Mutating an antibody Fv against a Brachyspira PTS sugar transporter subunit IIB

The target, subunit IIB or possibly one domain of it: MKKILVVCRTGMGTSMLLKIKVEQIISSLNLDAEVYHDVTSAISVYNDIDILITMKDLADEFKGKFPIVIGVASINKEEIKSKILEALK

The starting Fv: VH: EVQLQQPGPVLVKPGASVRMSCKASGYNFTTSDINWVKQSHGKSLEWIGIINPRYGTTKYNQKFKGKATLTVDTSSSTAYMELNSLTSEDSAVYYCTRYHFNVKRDTLTQYWGQGTSVTVSS VL: DVVLTQTPLSLPVNIGDQASISCKSTKSLEFQDGYNFLDWYLQKPGQSPQLLIYLNSNRASGVPDRFSGSGSGTDFTLKISRVEAEDLGVYYCFQSLGTPTFGSGTKLEIK

The site centres on a helix running from M12 to S27, flanked by a strand carrying Y36 and H37 and by loops around T10, D48 and I75. The light chain and CDR-H3 meet the helix, while CDR-H2 lies over the strand and the D48 loop. Binder residues carry H: or L:, target residues have no prefix, and numbering is sequential along each chain. Structures and effects on binding are a prediction model's presumably sensible estimates, with nothing measured.

The first mutant, H:V103Y in CDR-H3, ranks lower than the start. Valine packs against E23 and Q24; tyrosine keeps both, reaches S27 and hydrogen-bonds to E23. Far away, L:P100 loses M12, so the bulky ring may disturb how the Fv sits.

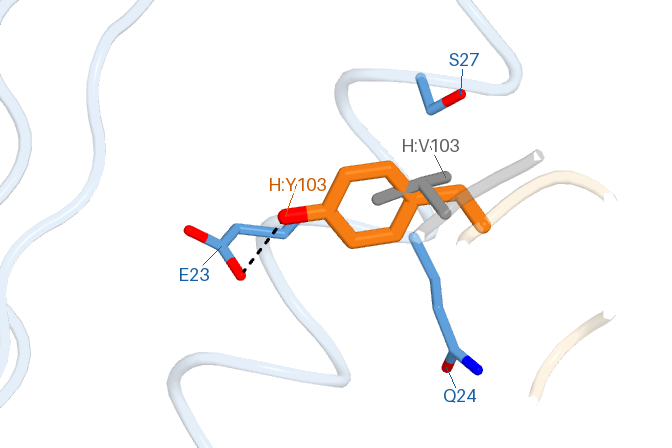
H:V103Y beside E23, Q24 and S27, with the old side chain gray, the new one orange and target residues blue. These views use one predicted model apiece and draw its polar contacts as dashes; only those that persist from model to model count as bonds in the text.

H:Y99L with L:F37S ranks far lower. In CDR-H3, the tyrosine's packing on M16 gives way to a leucine grazing M12. In CDR-L1, the phenylalanine covers G13, T14 and L17, whereas serine makes no lasting contact. Both mutations plausibly uncover the helix, and their costs cannot be separated.

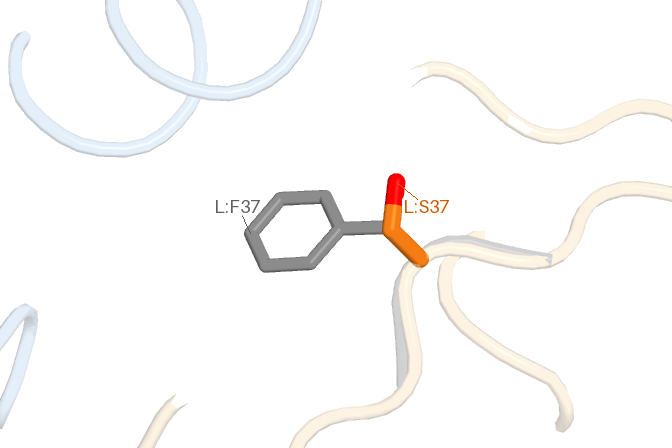
L:F37S, with the old binder overlaid on the new pose and no target residue near enough to draw.

L:F37I ranks higher and becomes the current lead. Isoleucine gives up L17 but still packs on G13 and T14. Glycine leaves the helix backbone exposed, and a compact hydrophobic side chain may fit against it better than a ring.

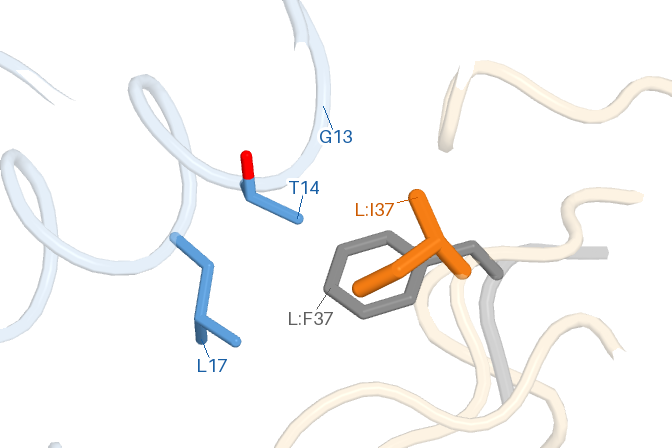
L:F37I with G13, T14 and L17.

With H:F101M in CDR-H3, the ranking drops. Methionine retains the phenylalanine's contacts with I20 and Q24 and adds E23. A rigid, flat ring probably covers this stretch of helix better than a flexible chain.

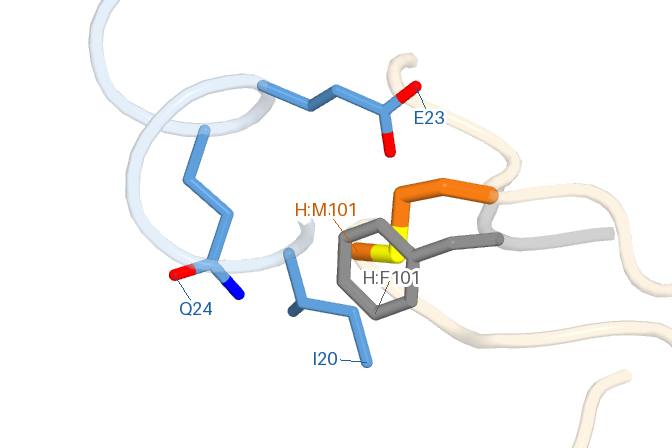
H:F101M against I20, E23 and Q24.

Combining H:K59E in CDR-H2 with L:L55A in CDR-L2 gives a much lower rank. Glutamate packs on V39, as lysine does, and hydrogen-bonds to S41; alanine trades a slight touch on L17 for a backbone hydrogen bond to T14. But the Fv shifts and H:Y55 loses its hydrogen bond to D48, so the new bonds may simply reflect a poorer placement.

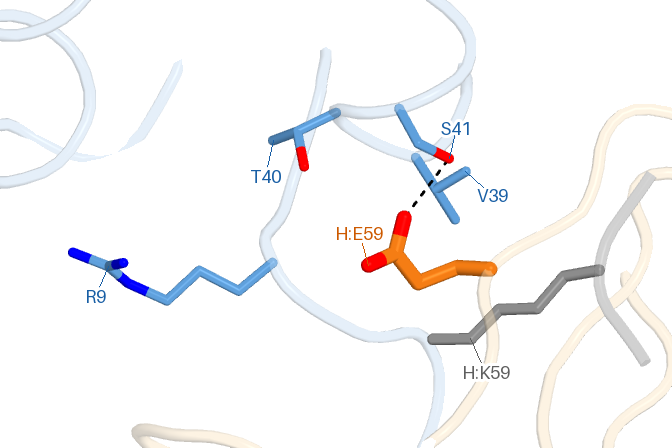
H:K59E near R9, V39, T40 and S41.

L:Y35Q in CDR-L1 ranks about level with the current lead, which stays. Glutamine keeps the tyrosine's packing on L17 and I75 but loses K21, hydrogen bond included. That bond seems dispensable here, though new contacts from H:N52 and L:F31 may compensate.

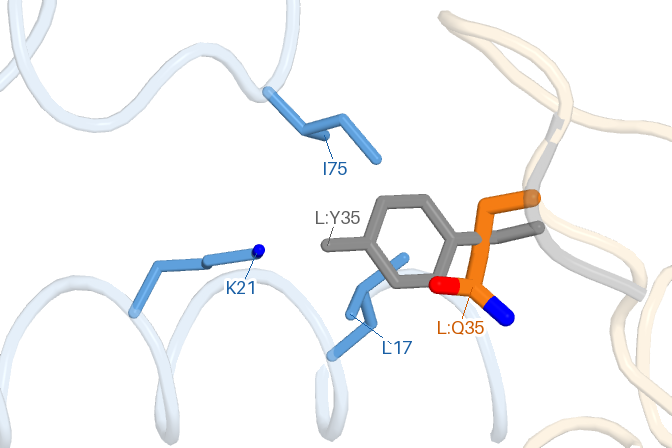
L:Y35Q among L17, K21 and I75.

The mutant pairing H:R54V in CDR-H2 with L:F31E in CDR-L1 ranks far lower. Arginine packs on K3 and Y36 and forms a salt bridge with D48, while valine only brushes Y36. Glutamate, replacing a ring on T14 and I75, hardly reaches I75. The pose moves, perhaps because both ends of the interface loosen together.

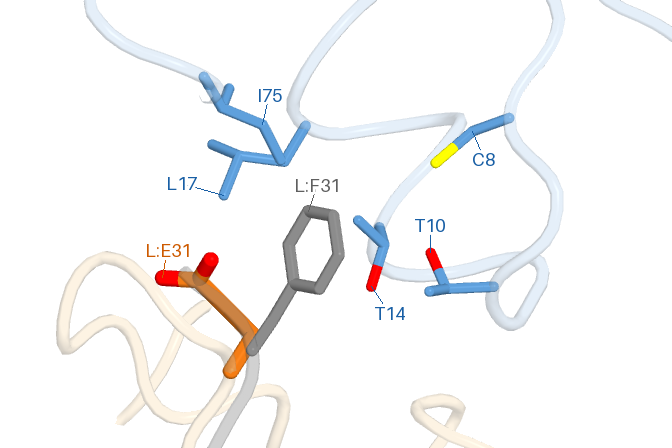
L:F31E with C8, T10, T14, L17 and I75.

H:N35F in CDR-H1 leaves the ranking essentially unchanged and is not kept. Asparagine scarcely meets M12; phenylalanine packs on it, and L:F94 joins in. Ring against methionine is usually favorable, but H:W47 and H:I50 cover M12 from the start, so there may be little to gain.

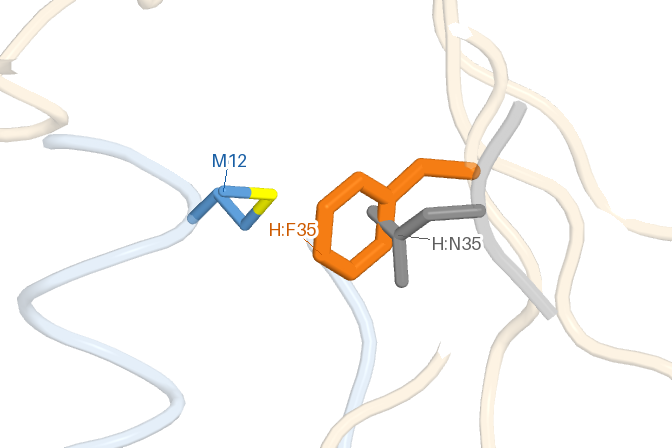
H:N35F next to M12.

H:N52Q in CDR-H2 ranks higher and joins L:F37I in the current lead. Asparagine at this stage only skims Y36 and H37, whereas glutamine packs on Y36. The extra methylene probably supplies the reach to meet that ring.

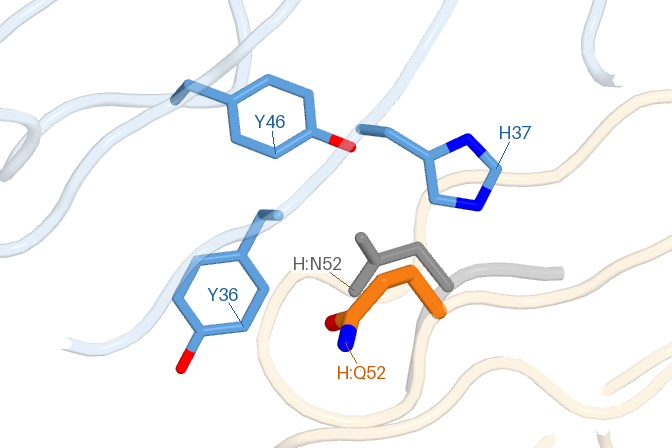
H:N52Q with Y36, H37 and Y46.

H:Q52N together with H:V103I falls far down the ranking. Asparagine exchanges Y36 packing for a hydrogen bond to Y46, while H:Y55 loses Y36 and H:T57 loses Y46. Isoleucine touches E23 and S27 just as valine does. Undoing the glutamine likely accounts for part of the fall, but the larger side chain at H:103 may contribute.

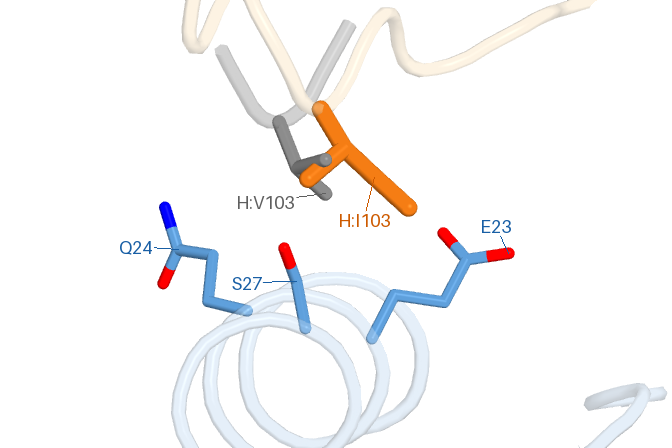
H:V103I beside E23, Q24 and S27.

For H:K59N with L:F31Y, the rank is much the same, and neither is retained. Lysine, now only grazing V39, gives way to an asparagine that hydrogen-bonds to D38. Tyrosine keeps the phenylalanine's contacts with T14 and I75 but not L17. Both may be tolerated, or their effects may cancel.

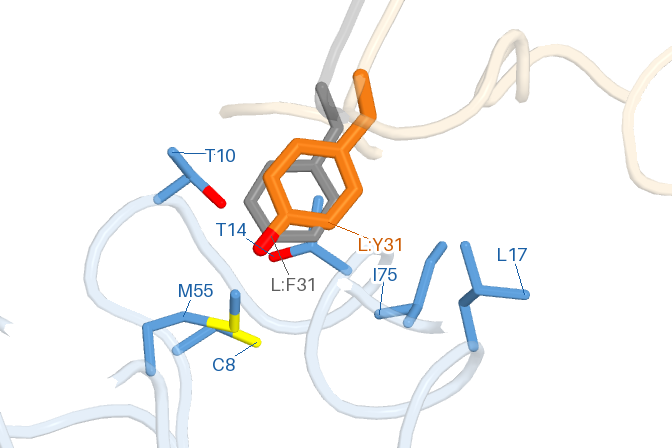
L:F31Y amid C8, T10, T14, L17, M55 and I75.

H:T57A in CDR-H2 plus L:L97Y in CDR-L3 ranks higher, and both enter the current lead. Alanine still packs on Y46 but gives up the threonine's hydrogen bond to it and the contact with V45. Where leucine lightly touches T10, G11 and T14, tyrosine packs on both threonines and its backbone hydrogen-bonds to that of G11. A snugger fit on this loop is a plausible reason, though neither mutation is tested alone.

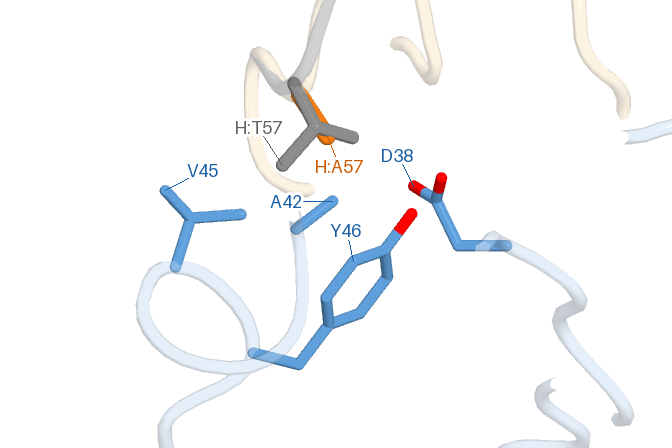
H:T57A near D38, A42, V45 and Y46.

H:R54K with L:Y35R ranks much lower. Lysine stays on Y36 and near the positive K3 but loses arginine's salt bridge to D48. At L:35, arginine keeps L17, loses I75 and puts a positive charge where tyrosine hydrogen-bonds to K21. Repulsion at either place could be responsible.

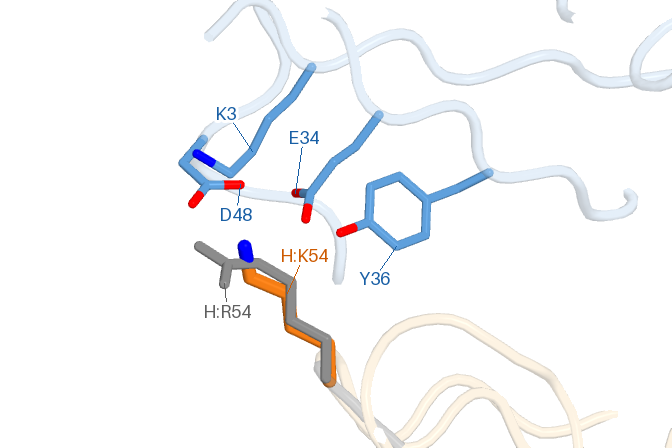
H:R54K with K3, E34, Y36 and D48.

The single mutation L:Y35L ranks lower. Leucine holds L17 and I75 but loses K21, and nearby L:F31 and L:Q32 lose M55 while L:D33 loses its hydrogen bond to the I75 backbone. Since glutamine gives up K21 harmlessly in an earlier lead, the cost may lie in this wider rearrangement of CDR-L1, or in placing a wholly nonpolar group beside a lysine.

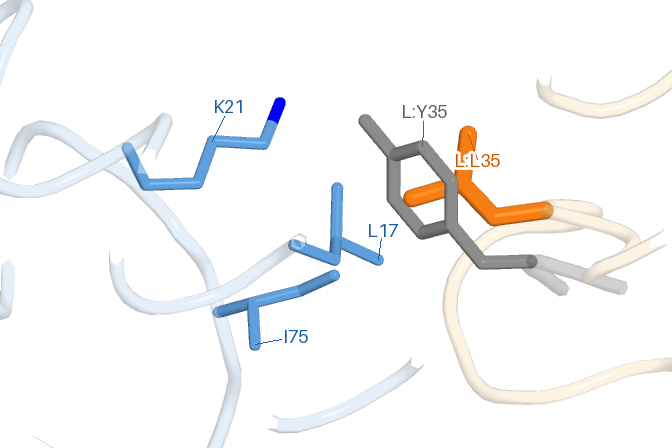
L:Y35L among L17, K21 and I75.

A lower rank also follows H:D106E with L:Y35H. In CDR-H3, the longer glutamate fails to keep aspartate's hydrogen bond to Q24. Histidine retains only L17 of the tyrosine's partners, and CDR-L1 again loses M55. A new salt bridge from L:D33 to K21 apparently does not make up for these losses.

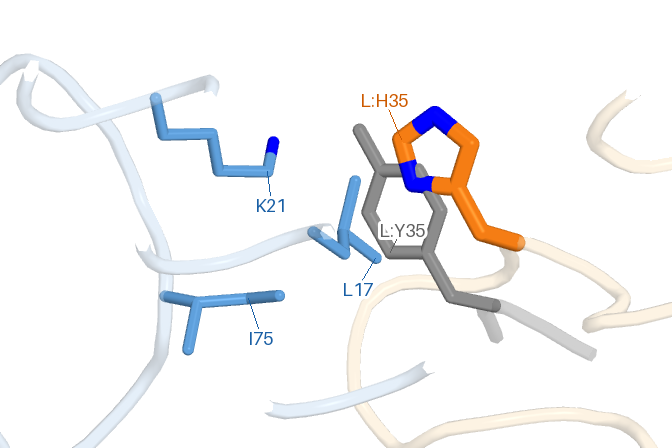
L:Y35H with L17, K21 and I75.

H:T30G in CDR-H1 with L:Y97F ranks on a par with the current lead and is not adopted. Glycine, like threonine, is at the fringe of Y36. Phenylalanine reproduces the tyrosine's packing on T10 and T14 and the backbone bond to G11, suggesting that the hydroxyl is unnecessary.

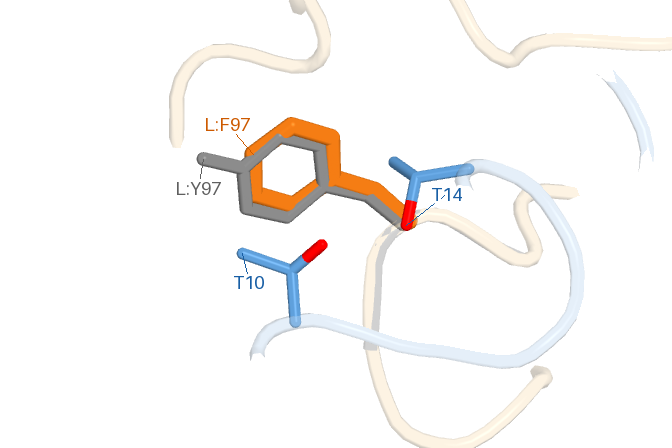
L:Y97F against T10 and T14.

The best design carries H:N52Q, H:T57A, L:F37I and L:L97Y. It ranks far higher than the start, with a confidently predicted interface.

Its sequence: VH: EVQLQQPGPVLVKPGASVRMSCKASGYNFTTSDINWVKQSHGKSLEWIGIIQPRYGATKYNQKFKGKATLTVDTSSSTAYMELNSLTSEDSAVYYCTRYHFNVKRDTLTQYWGQGTSVTVSS VL: DVVLTQTPLSLPVNIGDQASISCKSTKSLEFQDGYNILDWYLQKPGQSPQLLIYLNSNRASGVPDRFSGSGSGTDFTLKISRVEAEDLGVYYCFQSYGTPTFGSGTKLEIK

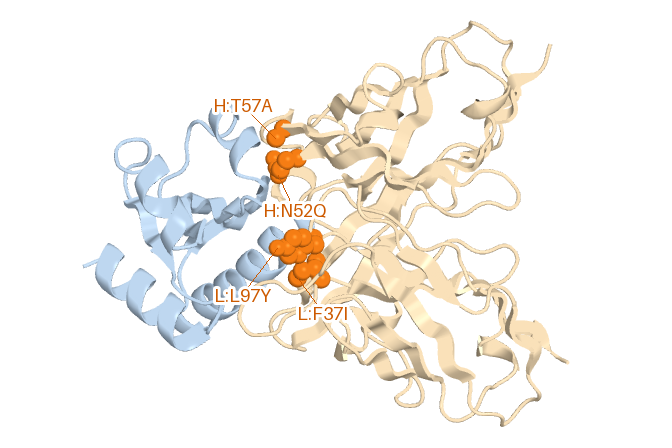
The final complex, target pale blue and binder pale orange, with side chains that differ from the start as orange spheres.

For this target, the predictions favor close, largely hydrophobic cover of the helix and the loop before it. That means compact isoleucine at L:37 over G13 and T14, aromatic rings at L:31 and L:97 around T14, H:Y99 on M16 and H:F101 on I20. Backbone hydrogen bonds from L:S96 to G13 and L:Y97 to G11 accompany this packing. Small H:V103 and short H:D106 suit the polar end near Q24, and L:35 does best with tyrosine or, in an earlier lead, glutamine, both polar, uncharged and able to reach L17 and I75.

On the strand side, they favor glutamine at H:52 against Y36, with H:R54 and H:Y55 engaging D48 and H:D33 bonding to H37; alanine suffices at H:57. Preferences at H:54, H:57, H:99, H:106, L:31 and L:97 rest on paired mutations, and the residues never mutated are supported by contacts alone. The models argue against a bulky ring at H:103, a flexible chain at H:101 and leucine at L:35, and more tentatively against positive charge beside K21, losing the D48 salt bridge or stripping hydrophobic cover from the helix. An added contact or hydrogen bond is, on its own, a poor guide to predicted binding.